# Changing a nanobody against the molybdopterin synthase sulfur carrier subunit

The target is the molybdopterin synthase sulfur carrier subunit: MQQSIQIKIESFGAIEKLLPQNLSIVCPANILVKDVLDQIVTLHPECTQAMEKCACAIEDNVITRQSALNQPCTLVLLSPVAGG

The starting nanobody, numbered sequentially rather than by an antibody scheme: QVQLVESGGALVQPGGSLRLSCAASGFISNILGMNWYRQAPGKEREWVAGISVGSGSTRYEDSVKGRFTISRDDARNTVYLQMNSLKPEDTAVYYCAALVKDPDDPNEYYNYWGQGTQVTVSS

Backbone model:
């Protein structure tokens, strides 16, 4: 039986202005973070380059794009701003 | 509610071609994007290609660029994946997924998936 989970998206930095506030995607459980990012990019192709540079976090812990999501959560996208 | 049905999977030789179809039915007016994924035995499901309905923009996973082409036929509510120069590592069940906007919440989207079609690339 495939369960669905709600994933809320919060974004900061360069990508913040490219995505709507309060974005939420209901996905199958065990979806990978990278697959969620692919959904966002399909919805908003203009964020492709900024998305490639984002770090991902849940509850203030950085996670990898290969991490599986098994429960409702807020996925935080941390896009760097230019700097040296 | 949206239903997706994939078809076109087959056994082919390395170097061969296949065209997969994903037919959408049901409440289809709010489909905003369509994607193909694949899952090989014992592996996690991975994204292959996507198309944005509004812009028509397409994207591909690096290992399939230049070999696979995603396209859509709005009149038939069908998305295709043309697969050329197939390799044994392309062997997988291929799934179609749709991104559908919630009609009552402008910021909520639903990800619907089909049941899959088997592609086997082998001599």
């Amino acid at each position: 039986m495939q369960q669905s989970i709600q994933i809320k998206i919060e974004s900061f930095g360069a990508i913040e202005k490219l995505l709507p506030q309060n974005l939420s995607i209901v996905c199958p459980a065990n979806i990978l973070v990278k697959d969620v990012l692919d959904q966002i990019v399909t919805l908003h192709p203009e964020c492709t380059q900024a998305m490639e540079k984002c770090a991902c976090a849940i509850e203030d812990n950085v996670i990898t794009r290969q991490s599986a999501l098994n429960q409702p959560c807020t996925l935080v996208l941390l896009s760097p701003v230019a700097g040296g | 509610q949206v239903q997706l049905v994939e078809s076109g999977g087959a056994l082919v030789q390395p170097g061969g071609s296949l065209r997969l179809s994903c037919a959408a039915s049901g409440f289809i007016s709010n489909i905003l994007g369509m994607n193909w994924y694949r899952q090989a035995p014992g592996k996690e499901r991975e994204w292959v290609a996507g198309i944005s309905v509004g812009s028509g923009s397409t994207r591909y996973e690096d290992s399939v660029k230049g070999r696979f082409t995603i396209s859509r036929d709005d009149a038939r509510n069908t998305v295709y994946l043309q697969m050329n120069s197939l390799k044994p590592e392309d062997t997988a069940v291929y799934y179609c997924a749709a991104l559908v906007k919630d009609p009552d919440d402008p910021n909520e989207y639903y990800n619907y998936w089909g049941q899959g079609t088997q592609v086997t690339v082998s001599s």

All structures and binding effects here are predictions, and none rests on a measurement.

## 1. Glutamate 108 to glutamine

Binder Glu108, in the CDR3 loop, hydrogen bonds to target Gln6 and rests against Val26. According to the structural model, glutamine here increases binding.

Gln108 keeps the bond to target Gln6 and trades Val26 for Ser24, bonding to its side chain and backbone. Binder Tyr109 also gains contact with target Ile25. An amide can donate hydrogen bonds where a carboxylate cannot, which probably suits this strand. This mutant becomes the current lead.

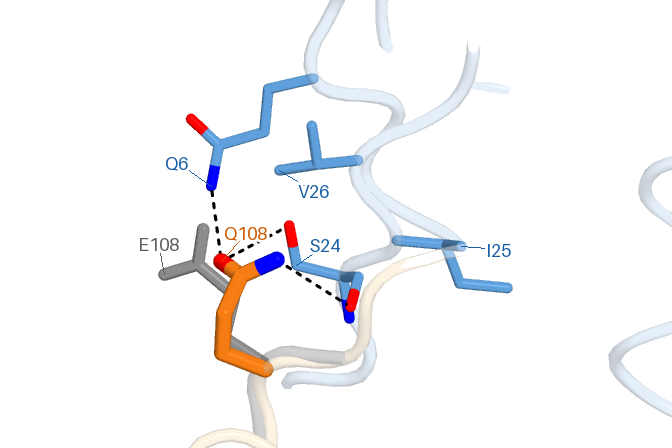
Glutamate 108 to glutamine, with the old side chain gray, the new one orange, and target Gln6, Ser24, Ile25 and Val26 blue. These views use one predicted model apiece and draw its polar contacts as dashes; the text counts only contacts that most of the models share.

## 2. Isoleucine 28 to threonine, arginine 59 to serine, glutamine 108 to threonine

Binder Ile28 in CDR1 has no steady contact, Arg59 in CDR2 meets target Val41 and Thr42, and binder Gln108 bonds to target Gln6 and Ser24. The predicted verdict on binding: greatly worsened.

No reliable pose emerges. Serine may be too short to replace arginine against the target's helix, but the changes cannot be judged separately.

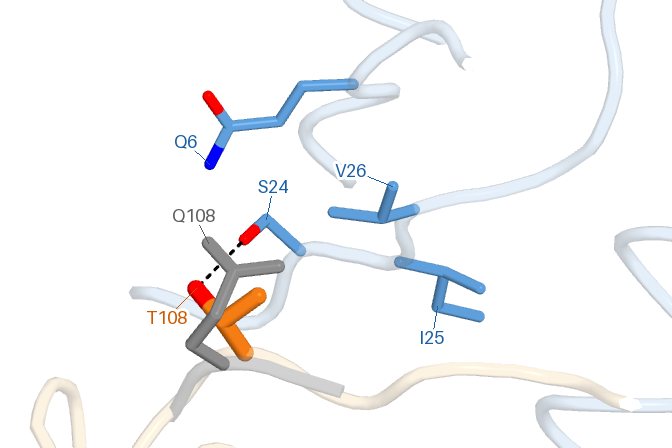
Glutamine 108 to threonine, near target Gln6, Ser24 and Val26.

## 3. Arginine 59 to serine, leucine 99 to valine, asparagine 107 to phenylalanine

Binder Arg59 touches target Val41 and Thr42, and binder Leu99 touches target Gln39 and Leu43. Binder Asn107 meets target Asn22 and pairs backbones with Ser24. Given these changes, the model expects sharply diminished binding.

The nanobody's placement becomes uncertain. Shortening two helix-facing side chains could be responsible, as could the bulky phenylalanine.

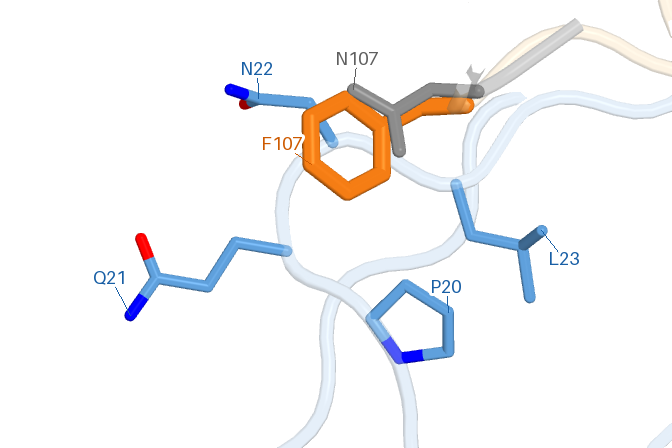
Asparagine 107 to phenylalanine, near target Pro20, Asn22 and Leu23.

## 4. Glycine 33 to serine

Binder Gly33 in CDR1 only grazes target Thr42. The serine mutant shows a large loss in predicted affinity.

Ser33 makes the same faint contact, but binder Asn35 loses its bond to target Thr42, and binder Tyr37 and Trp47 lose contacts with target Asp38. In this sequence, the added side chain may disturb how its neighbors meet the helix.

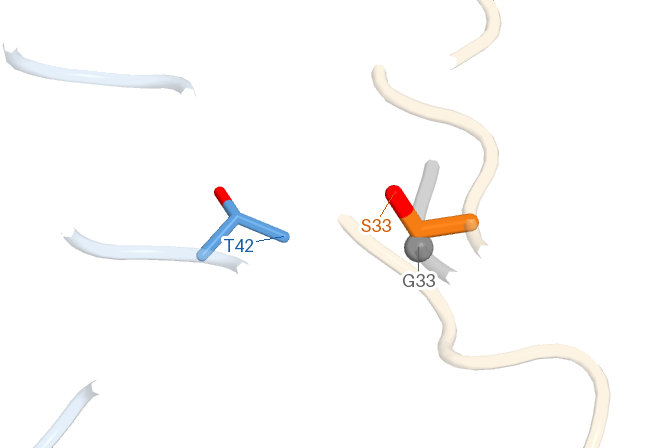
Glycine 33 to serine, beside target Thr42.

## 5. Glutamine 108 to tyrosine

Binder Gln108 bonds to target Gln6 and Ser24. The computed effect of tyrosine on binding is strongly unfavorable.

The ring lies against both residues but bonds only to Gln6, while binder Tyr37 exchanges target Asp38 for the Asp35 backbone. The extra bulk may fit this site poorly.

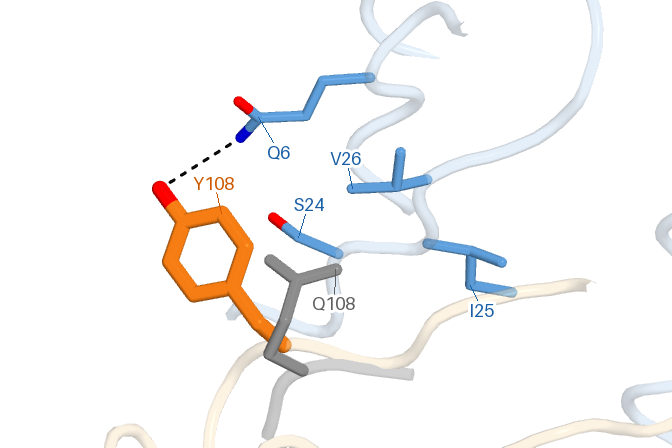
Glutamine 108 to tyrosine, near target Gln6, Ser24 and Val26.

## 6. Asparagine 107 to threonine

Binder Asn107 in CDR3 touches target Asn22 and pairs backbones with Ser24. In the model, threonine decreases binding.

Thr107 keeps both contacts and adds a bond to the target's Asn22 backbone. However, binder Gln108 loses its bond to the target's Ser24 backbone, and binder Tyr37 its packing against target Asp38. These losses may outweigh the new bond.

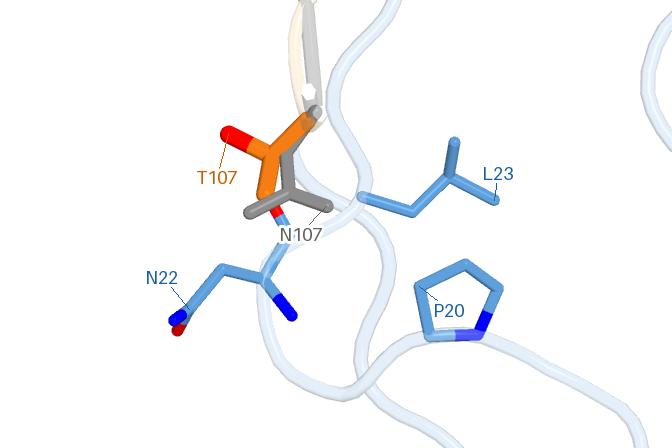
Asparagine 107 to threonine, near target Pro20, Asn22 and Leu23.

## 7. Asparagine 35 to histidine, asparagine 107 to leucine, asparagine 111 to tyrosine

Binder Asn35 bonds to target Thr42, and binder Asn107 meets target Asn22 and Ser24. Binder Asn111 pairs backbones with target Val26, touches Cys27 and bonds to Gln39. The modelled verdict on binding: much worse.

There is no dependable pose to inspect. Crowding from rings at positions 35 and 111 is plausible, though no single change can be blamed.

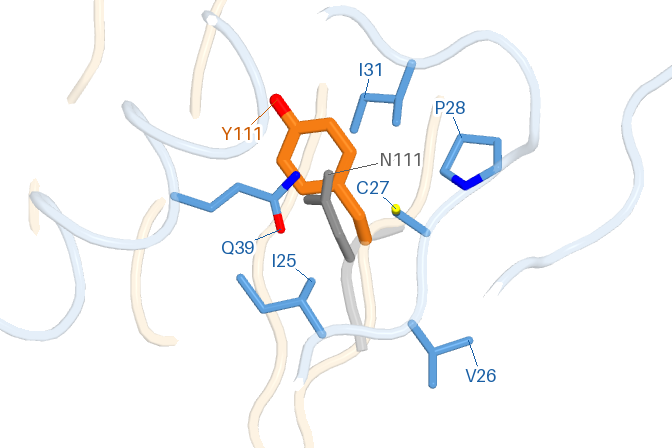
Asparagine 111 to tyrosine, near target Val26, Cys27 and Gln39.

## 8. Alanine 97 to glycine

Binder Ala97, at the base of CDR3, brushes target Gln39. Given glycine, the model expects far weaker binding.

The complex is no longer confidently predicted, which so faint a contact does not explain. Glycine may loosen the loop's footing.

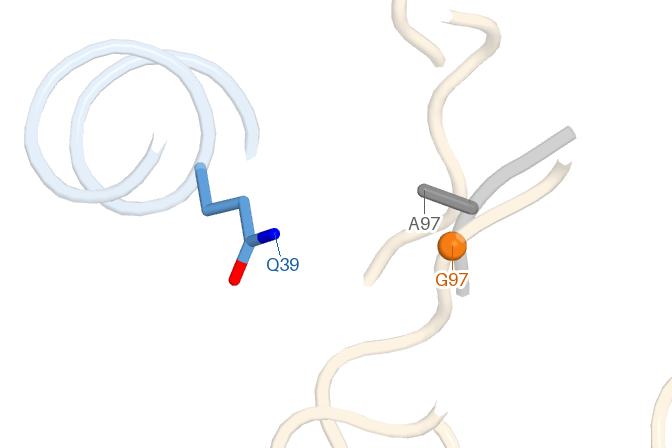
Alanine 97 to glycine, beside target Gln39.

## 9. Asparagine 111 to glutamate

Binder Asn111 links the target's strand, at Val26 and Cys27, to its helix, at Gln39. The glutamate mutant suffers a steep loss in predicted affinity.

No convincing pose remains. A longer, charged side chain is probably hard to accommodate at this junction.

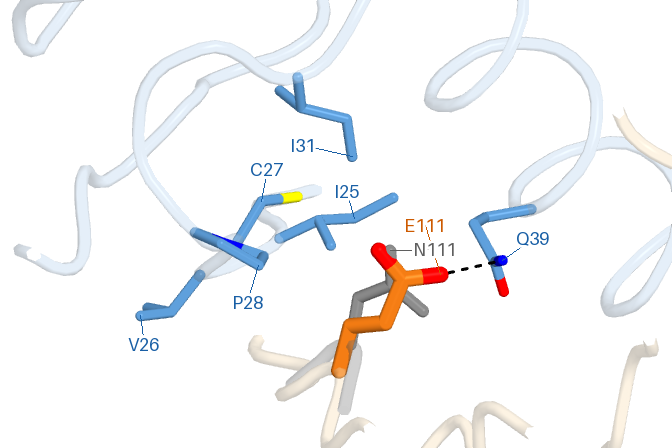
Asparagine 111 to glutamate, near target Val26, Cys27 and Gln39.

## 10. Asparagine 111 to tryptophan

Tryptophan replaces the small binder amide that bonds to target Gln39 beside Cys27. Its predicted effect on binding is strongly unfavorable.

Again the model cannot place the nanobody reliably. The double ring likely needs more room than the strand and helix leave.

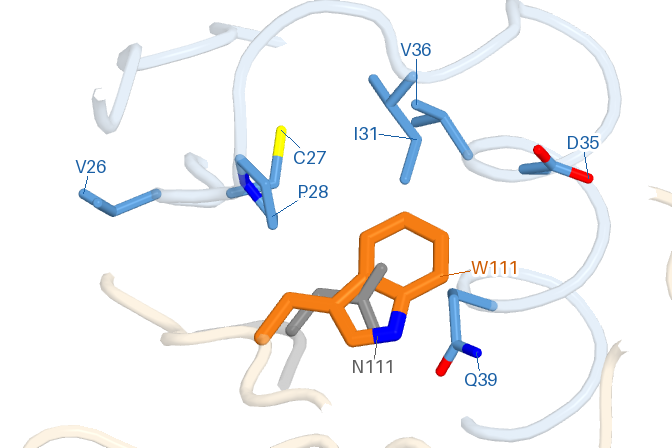
Asparagine 111 to tryptophan, near target Cys27, Ile31 and Gln39.

## 11. Glycine 33 to glutamate, glutamine 108 to histidine, tyrosine 109 to phenylalanine

Binder Gly33 grazes target Thr42, and binder Gln108 bonds to target Gln6 and Ser24. Binder Tyr109 covers target Leu23, Ile25 and Leu43 while pairing with the strand's backbone. According to the model, these changes decrease binding.

Phe109 preserves the tyrosine's contacts, but His108 no longer bonds to target Gln6. The pose shifts, with binder Asn107 and Asn111 gaining contacts while Asn35 and Tyr37 lose bonds to the target's helix. That weaker hold may explain the decline.

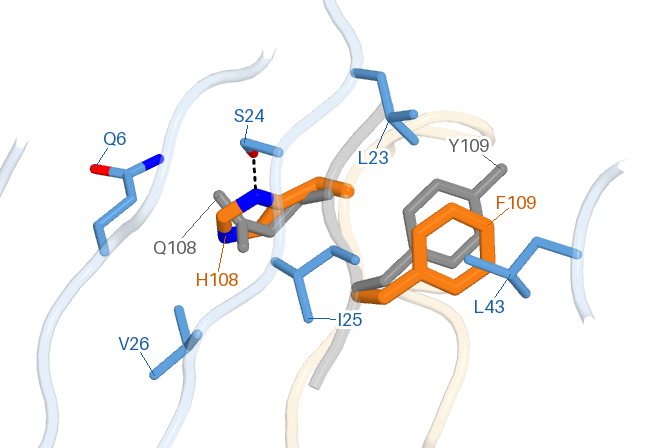
Tyrosine 109 to phenylalanine and glutamine 108 to histidine, near target Gln6, Leu23, Ser24 and Leu43.

## 12. Asparagine 111 to threonine

Binder Asn111 pairs backbones with target Val26, touches Cys27 and bonds to Gln39. The computed verdict on binding with threonine: greatly worsened.

Thr111 retains the backbone pairing and packing but loses the Gln39 bond. Binder Tyr37 and Arg59 also lose bonds to target Asp38 and Thr42, respectively. Being small and polar seems insufficient here, and the amide's reach probably matters.

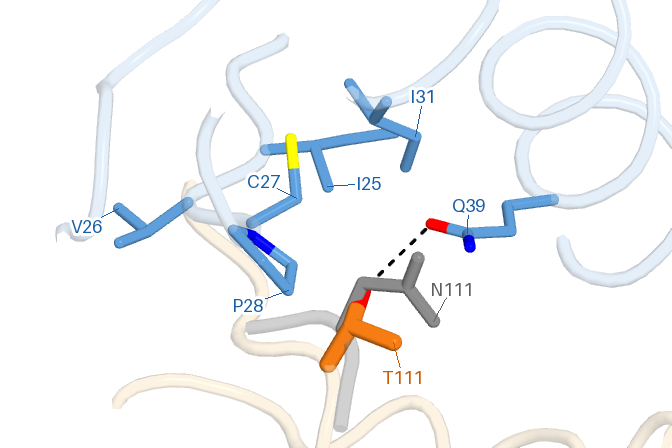
Asparagine 111 to threonine, near target Val26, Cys27 and Gln39.

## 13. Glycine 33 to serine, glutamine 108 to threonine, tyrosine 110 to methionine

Binder Gly33 grazes target Thr42, binder Gln108 bonds to target Gln6 and Ser24, and binder Tyr110 leans on target Val26. Given these changes, the model expects improved binding, making this the current lead.

Ser33 brushes target Gln39, Thr42 and Leu43. Binder Thr108 touches target Ser24 without hydrogen bonding, and the methionine keeps the Val26 contact. Binder Asn35 now nestles against target Gln39 and Thr42, while binder Tyr37 trades target Asp38 for the Asp35 backbone.

Similar shifts occur in poorer mutants, so the contacts do not readily explain the gain. Serine 33 alone was strongly unfavorable, suggesting that its effect depends on the accompanying changes.

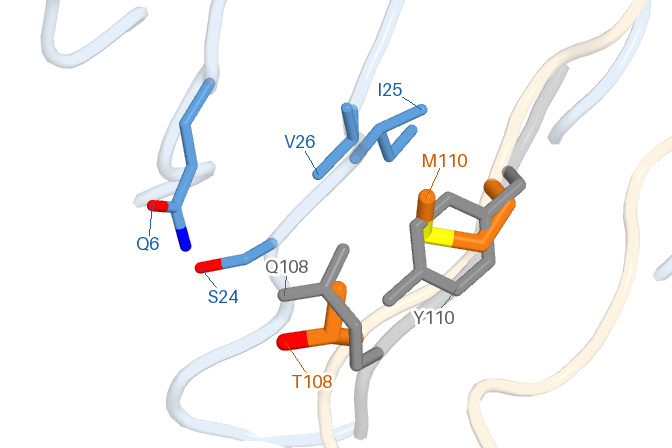
Glutamine 108 to threonine and tyrosine 110 to methionine, near target Gln6, Ser24 and Val26.

## 14. Asparagine 35 to arginine

Binder Asn35 sits against target Gln39 and bonds to Thr42. The arginine mutant shows a large loss in predicted affinity.

No trustworthy pose results, perhaps because a long, charged side chain cannot fit so close to the helix.

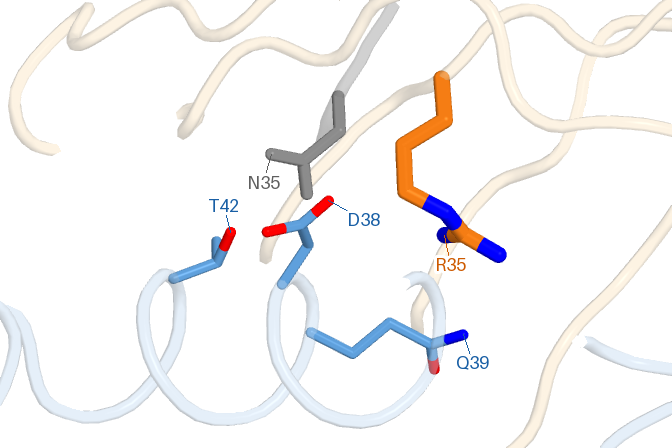
Asparagine 35 to arginine, near target Asp38, Gln39 and Thr42.

## 15. Asparagine 35 to arginine, tyrosine 109 to phenylalanine, asparagine 111 to threonine

Binder Asn35 and Asn111 bond to target Thr42 and Gln39, respectively, and binder Tyr109 covers target Leu23 and Leu43. The modelled effect on binding is strongly unfavorable.

The pose is again uncertain. Arg35 and Thr111 each fared badly alone, so this says little about phenylalanine.

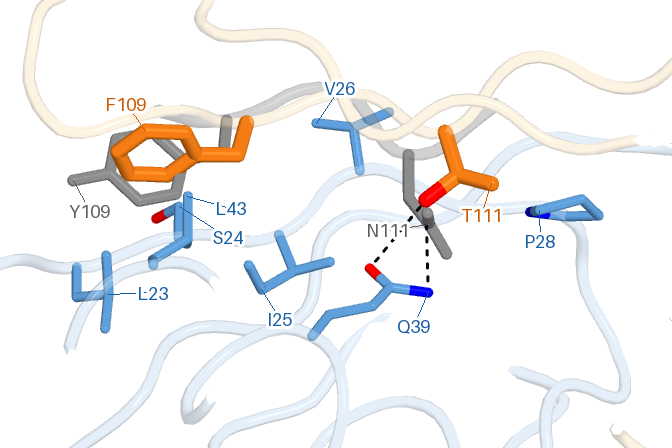
Tyrosine 109 to phenylalanine and asparagine 111 to threonine, near target Leu23, Val26, Gln39 and Leu43.

## 16. Methionine 110 to tyrosine

Binder Met110 rests on target Val26. According to the structural model, restoring tyrosine increases binding, and the change is kept.

Tyr110 touches the same residue, so the contacts leave the reason open. A rigid ring may cover valine better than a flexible chain does.

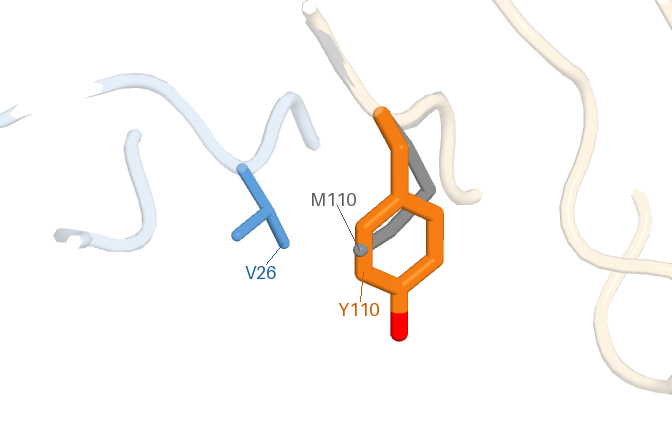
Methionine 110 to tyrosine, beside target Val26.

## What this target wants from a binder

Mutant 16 is the best design, with a confidently modelled interface and far better predicted binding than the start. Its net changes are glycine 33 to serine and glutamate 108 to threonine.

Its sequence is: QVQLVESGGALVQPGGSLRLSCAASGFISNILSMNWYRQAPGKEREWVAGISVGSGSTRYEDSVKGRFTISRDDARNTVYLQMNSLKPEDTAVYYCAALVKDPDDPNTYYNYWGQGTQVTVSS

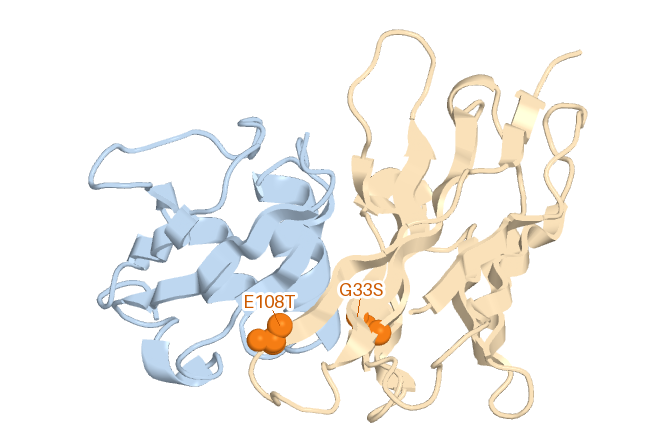
The final complex, with the target pale blue, the binder pale orange and side chains that differ from the start as orange spheres.

The predictions favor a CDR3 whose Asn107, Tyr109 and Asn111 pair backbones with the target's strand at Ser24 and Val26. They favor an aromatic ring at 109 over target Leu23 and Leu43, and tyrosine at 110 against target Val26.

Against the helix, they favor compact amides at binder positions 35 and 111, bonding to target Thr42 and Gln39. Binder Leu32, Tyr37, Trp47, Arg59, Leu99 and Trp113 surround these, and binder Arg45 forms a salt bridge with target Asp35. Serine 33 is favored alongside threonine 108, although that threonine is never tested alone.

The predictions disfavor long or bulky replacements for Asn35 and Asn111, threonine at 107 or 111, glycine at 97, tyrosine at 108, and serine 33 combined with glutamine 108.